# Minibinder variants against a helix-turn-helix regulator

The target is a helix-turn-helix transcriptional regulator from Eubacteriales.

Target sequence: MADLYEFSAALRETVQSARVAHGYTQDEVGEYVGKAGKSISNIERGIANPEFKTVYKLIRLLEIDANKVFYPEQTSDGSTVDQFKRLLAGCTDEELEMLLDVSRDILAHTRKRNEVDAVALV

Starting binder: SAREIIRRMLEVMRRIEERSEELMDELEPIFEEMEEDEGESEDEANERVAAVLEVYQREIGELYDELDRLLEELIRALQ

A model of the two together, with the target as the first chain:
């Protein structure tokens, strides 16, 4: 059976970063997943599309967000919006209240300045 | 209110992470059975994985759609 899914693009963006963050060499990752270090290099370069089993082991070892691999089309690549959503996930209720109050003030102030500047800069 | 919208977004984000962990737990036994000498064939295991992924992708897609809708509501609430 040919590959059911194409992982090469998503893995290219995630495997190297996660491996380096954990301090593993390509050979060490290869040993864990049962592949040569060159196979890991090819995955990180986006030119290999590994089997599901290899993908599963990489996600487990490197603590990769499975969404980035199995549902990449909806996952932001560290965009400002994605970073904001992650910030909110870490907040206490008190921190959220303060964040909302400050955000309203900043947005109101910034929008007034932008209206003035937009008129001046055409 | 903007606070209520953020609370709902956090619940959806938590559910997305939870669902992704559930996926990995659902996949584990399939790959364990593939490694057994008398286990199921690669074709049979791949069909099981595809079925699991199809359900996951549908459910995750719905959660991300809700998150995007909530973000649009939040932006309007902060104006």

All structures and outcomes here are computed predictions, and no affinity was measured.

## The binder's first helix and the target's Arg60 face

M24K+D43W was expected to lower affinity sharply relative to the starting design, which remained the current lead. Binder Met24 had nestled among target Tyr56, Ile59, Arg60 and Ala66, while binder Asp43 had no consistent partner. The variant could not be placed reliably on the target. A charged lysine in that largely nonpolar pocket was the likelier cause, although the tryptophan was not tested alone.

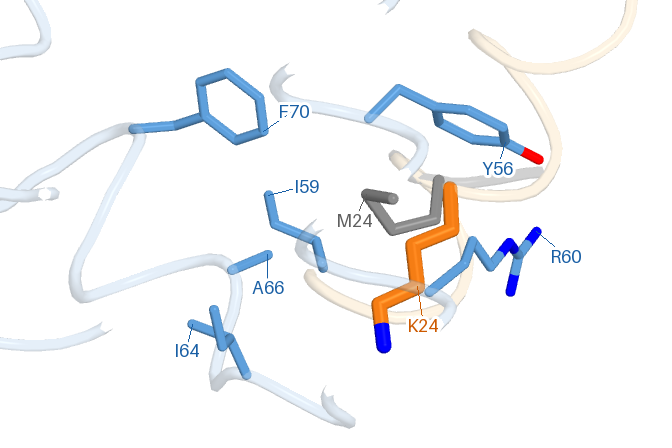
M24K laid onto the earlier pose, with the old side chain in gray, the new one in orange and target residues, including Tyr56, Ile59, Arg60 and Ala66, in blue. Throughout, dashed lines are the polar contacts of just the one model drawn; some don't hold up in repeat predictions, and the text doesn't count them.

The D43A+Q79S variant was predicted to bind as well as the current lead. Neither binder position held a lasting contact before or after, so the interface apparently did not depend on these side chains. Like every tie that followed, this variant was not carried forward.

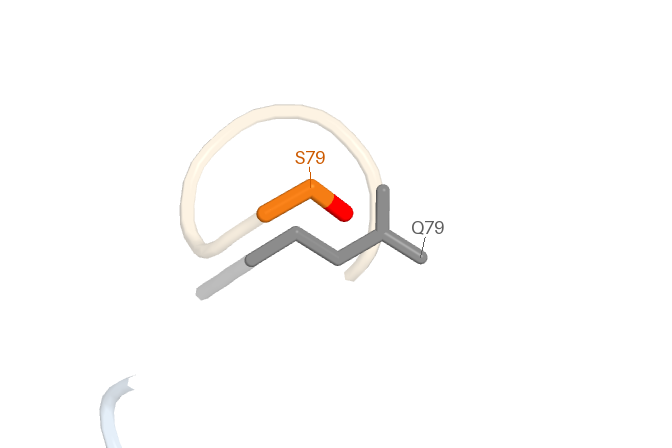
Q79S, with the old binder laid onto the new pose and no target residue close enough to draw.

The modelled interface after E28Y+Q57F was plausibly less stable. Binder Glu28 had lain against target Tyr56 and formed a salt bridge with target Arg60, but tyrosine only grazed them. Binder Phe57 touched target Phe70 and Tyr71, yet could not make glutamine's hydrogen bond to the Phe70 backbone. The binder also moved, and the new aromatic surface apparently did not repay what was lost.

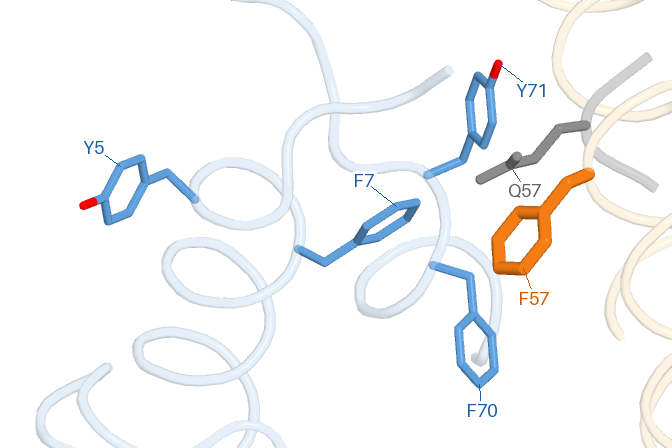
Q57F with target Tyr5, Phe7, Phe70 and Tyr71.

Predicted affinity after S20V+L23N+N46S fell steeply, and no dependable binding pose emerged. Binder Ser20 had hydrogen-bonded to target Asn67, Leu23 had rested on target Phe70, and Asn46 had brushed target Leu4 and Phe52. Placing a polar amide against the Phe70 ring may have been costly, but the three changes could not be separated.

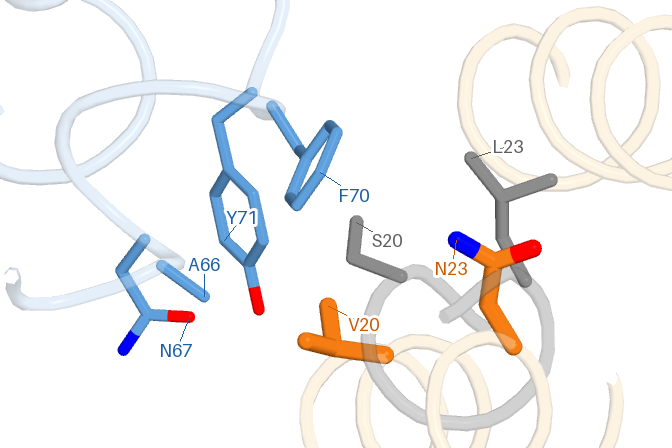
S20V and L23N with target Ala66, Asn67, Phe70 and Tyr71.

In predicted binding, the E35K variant was unchanged. Binder Glu35 had formed salt bridges with target Lys53 and Lys57, whereas lysine found no regular partner. These ion pairs probably added little, as often happens where water competes for the charges.

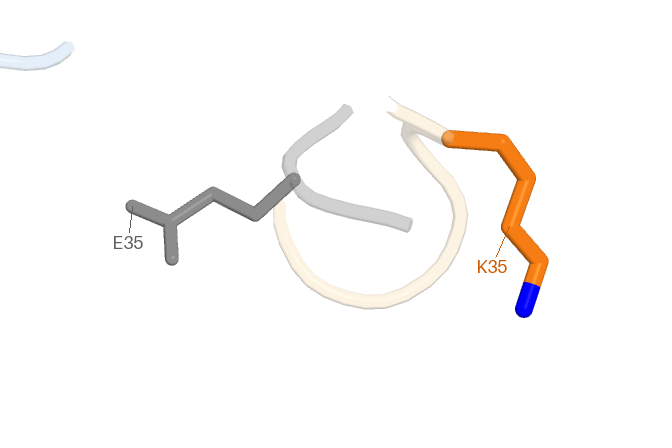
E35K, with the old binder laid onto the new pose and no target residue near enough to show.

## The ends and middle of the binder's helices

With L78A, the binder likely ranked alongside the current lead. Neither leucine nor alanine at this position, near the end of the second helix, held on to the target. The binder settled somewhat differently, at no apparent cost.

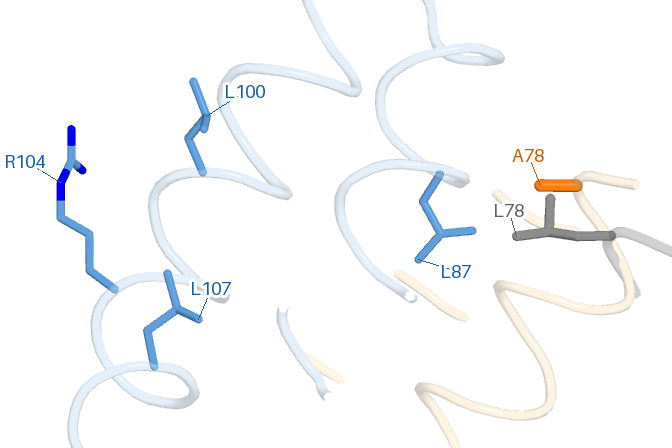
L78A with target Leu87, Leu100, Arg104 and Leu107.

R3K+L67F was expected to leave affinity intact. Both binder positions had been free of lasting contacts. Lys3 now met target Leu100 and formed a salt bridge with Glu97, while Phe67 leaned on target Val81 and Phe84. Elsewhere, binder Ser20 lost its hydrogen bond to target Asn67 as other polar contacts appeared. The added contacts brought no net predicted benefit.

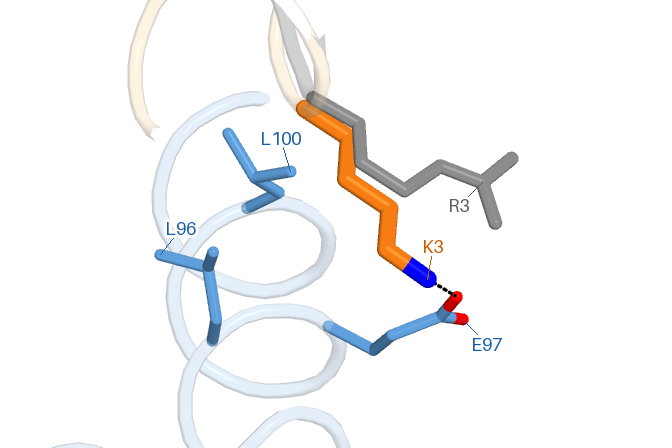
R3K with target Leu96, Glu97 and Leu100.

The Y56M variant was modelled to be as good a binder as the current lead. Binder Tyr56 had hydrogen-bonded to target Asn67 and lain against Phe70. Methionine kept the Phe70 contact, and a backbone hydrogen bond to target Tyr71 appeared as the binder repositioned. A nonpolar side chain seemed sufficient here.

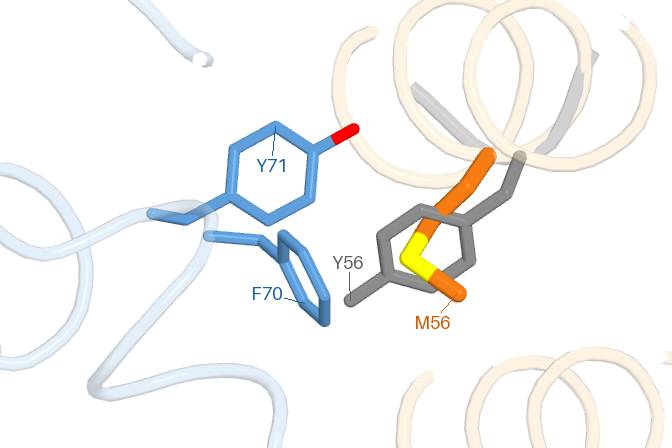
Y56M with target Phe70 and Tyr71, the old binder laid onto the new pose.

After D25R+L67F, the modelled interface was plausibly as stable as before. Binder Asp25 had formed a salt bridge with target Arg60, which the new arginine scarcely reached. Binder Phe67 this time rested against target Lys85. The bridge from position 25 looked dispensable, perhaps because binder Glu28 could pair with the same arginine.

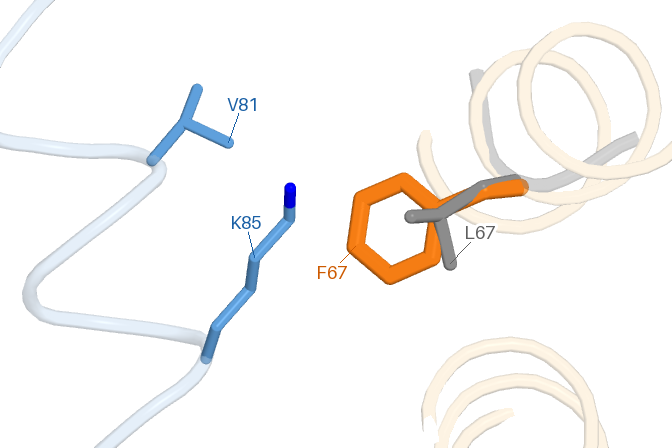
L67F with target Val81 and Lys85.

Predicted affinity after M13K+I60Q was reduced, and the complex could not be modelled with confidence. Binder Met13 had made no persistent contact, while Ile60 had lain against target Tyr71. Lysine may have brought positive charge too near target Lys85 and Arg86, but this variant alone could not show which change mattered.

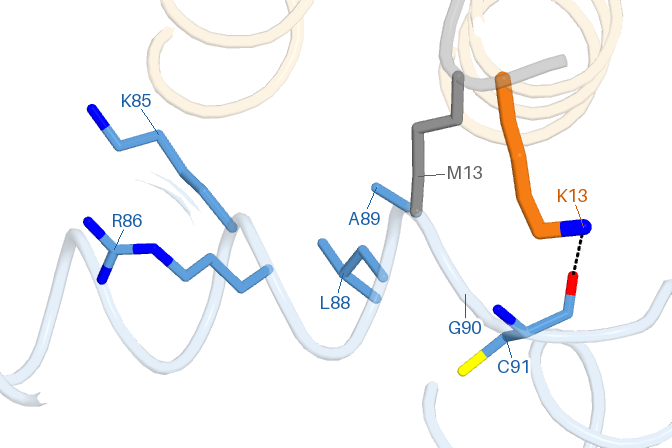
M13K with target residues including Lys85, Arg86, Leu88 and Ala89.

## Around the target's Tyr5, Phe52 and Phe70

As modelled, the Q57L variant bound neither better nor worse. Binder Gln57 gave up its hydrogen bond to the target Phe70 backbone and its contact with Tyr71, and leucine reached target Tyr5 instead. That bond was evidently replaceable, which pointed toward E28Y, or the bulk of Phe57, as the source of the earlier E28Y+Q57F loss.

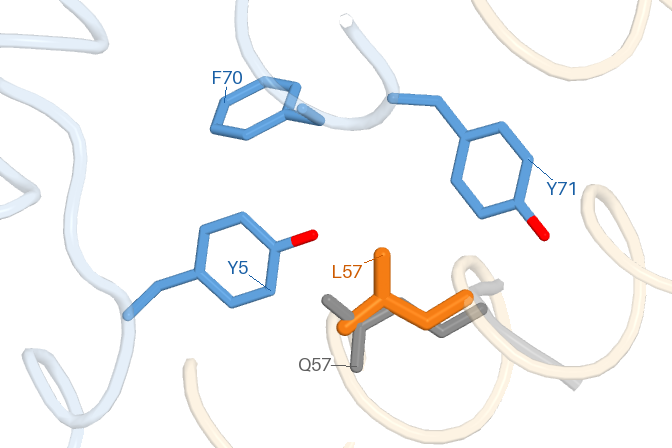
Q57L with target Tyr5, Phe70 and Tyr71, the old binder laid onto the new pose.

With A50M, the binder likely ranked above the current lead, and this variant took its place. Binder Ala50 had only skimmed target Leu4 and Tyr5. The longer methionine lay against the rings of target Tyr5 and Phe52, probably filling nonpolar space that alanine had left open. The gain came despite the loss of binder Ser20's hydrogen bond to target Asn67.

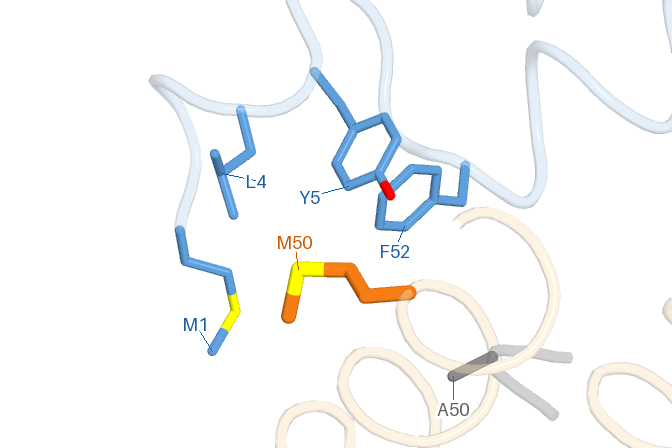
A50M with target Met1, Leu4, Tyr5 and Phe52.

E42Q+Y56F was expected to preserve the current lead's affinity. Binder Gln42 removed a like-charge approach to target Glu51. Binder Phe56 stayed on target Phe70 but lost Tyr71 and the hydrogen bond to Asn67, which binder Ser20 engaged again. As with Y56M, the tyrosine hydroxyl seemed optional.

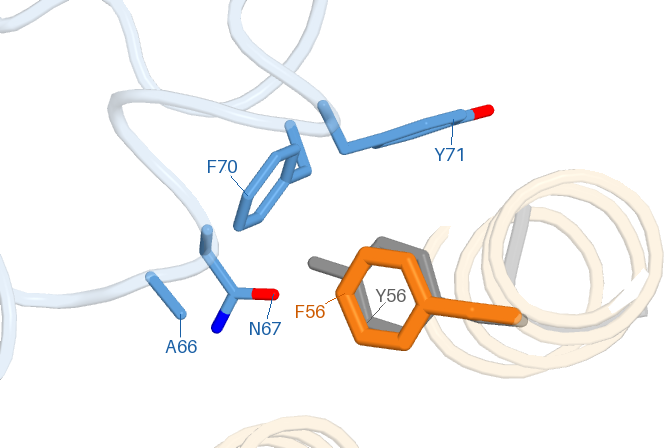
Y56F with target Ala66, Asn67, Phe70 and Tyr71.

## The target's C-terminal helix and its Arg60 and Tyr71 contacts

The A2E+L78Y variant was predicted to match the current lead. In that lead, binder Ala2 touched target Leu100, and Leu78 touched target Leu100 and Arg104. Glu2 had no regular partner, and Tyr78 met target Cys91 instead. Together with L78A, this suggested that the binder's tips were loosely constrained.

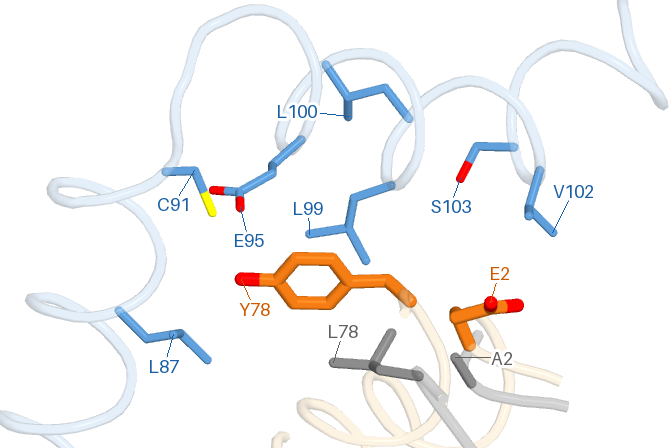
L78Y and A2E with target residues including Leu87, Cys91, Leu99 and Leu100.

The computed interface after R3N+E28F+D68N was plausibly less stable. Binder Asn3 lost arginine's salt bridge to target Glu97, and position 68 stayed out of contact. Binder Phe28 still touched target Tyr56 but could not pair with Arg60. Both variants with an aromatic residue at 28 had now fared worse, implicating the glutamate, though neither isolated it.

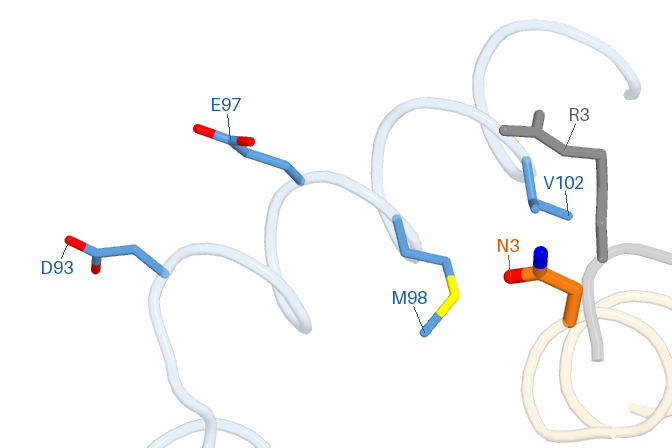
R3N with target Asp93, Glu97, Met98 and Val102.

Predicted affinity after L27M+Y64F improved, making this variant the current lead, with Met50 retained. Binder Met27 touched target Tyr56 and Phe70, just as leucine had. Binder Phe64 kept target Tyr71 and Gln74 but lost Thr75, and binder Gln57 slipped off Tyr71. These contacts did not explain the gain, and neither change could be credited alone.

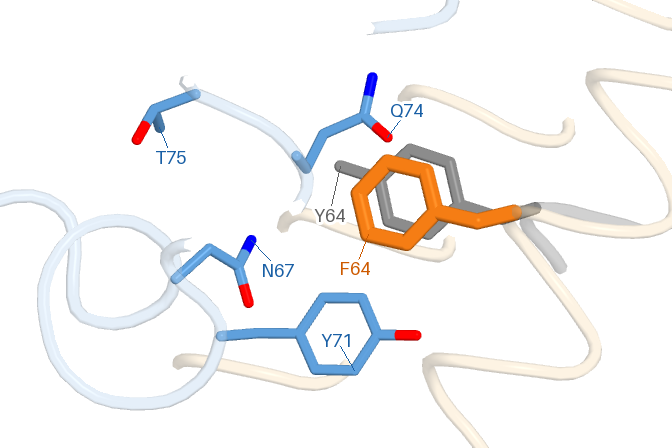
Y64F with target Asn67, Tyr71, Gln74 and Thr75.

In predicted binding, the D25N+Q57R+I60Q variant was improved, and it became the current lead. Binder Asn25 exchanged the salt bridge with target Arg60 for a hydrogen bond. Binder Arg57 kept the bond to the target Phe70 backbone, lay along Tyr71 and added a salt bridge with Glu73. Binder Gln60 remained against target Tyr71 and gained a hydrogen bond to Asn67.

Long side chains with polar tips plausibly suited this region, covering a ring while reaching its polar neighbours, though the credit could not be divided. The presence of I60Q here also made M13K the likelier cause of the earlier M13K+I60Q loss, albeit in a different background.

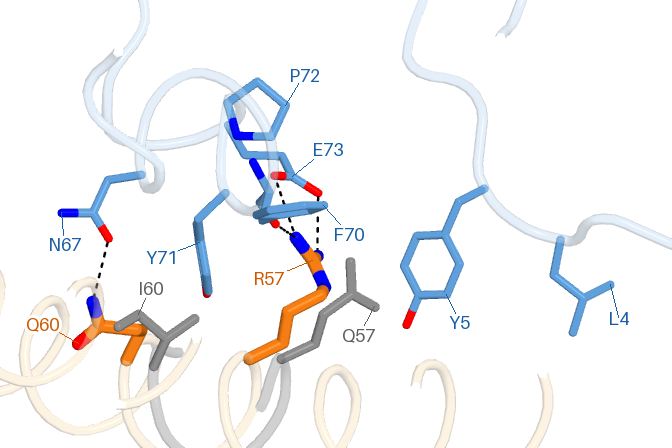
Q57R and I60Q with target residues including Asn67, Phe70, Tyr71 and Glu73.

## The whole interface

The best design overall carried D25N+L27M+A50M+Q57R+I60Q+Y64F. It was predicted to bind far better than the starting design, with a confidently modelled interface.

Final binder: SAREIIRRMLEVMRRIEERSEELMNEMEPIFEEMEEDEGESEDEANERVMAVLEVYRREQGELFDELDRLLEELIRALQ

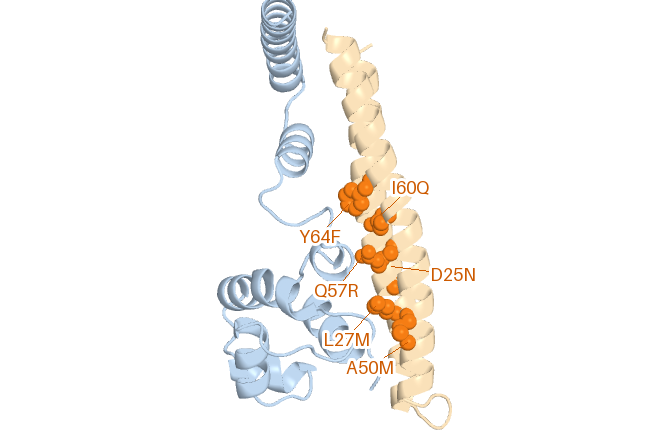
The final complex, with the target in pale blue, the binder in pale orange and the side chains that differ from the start as orange spheres.

The predictions favored nonpolar cover for the target's aromatic surface of Tyr5, Phe52, Tyr56 and Phe70, supplied by binder Leu23, Met27, Phe31, Val49, Met50 and Leu53. Methionine in place of alanine at 50 was the one gain traced to a single change. Binder Met24 occupied the pocket beside target Ile59 and Ala66, while position 56 accepted tyrosine, phenylalanine or methionine against target Phe70.

Around that core, the predictions favored glutamate at binder position 28 facing target Arg60. As parts of combined changes, they also favored Phe64 against target Tyr71, and Arg57 and Gln60 reaching across that ring to target Glu73 and Asn67. The binder's tips and the salt bridges from positions 25 and 35 appeared to matter less. The substitutions to avoid, each seen only alongside others, were lysine at 24 or 13, asparagine at 23 and an aromatic ring at 28.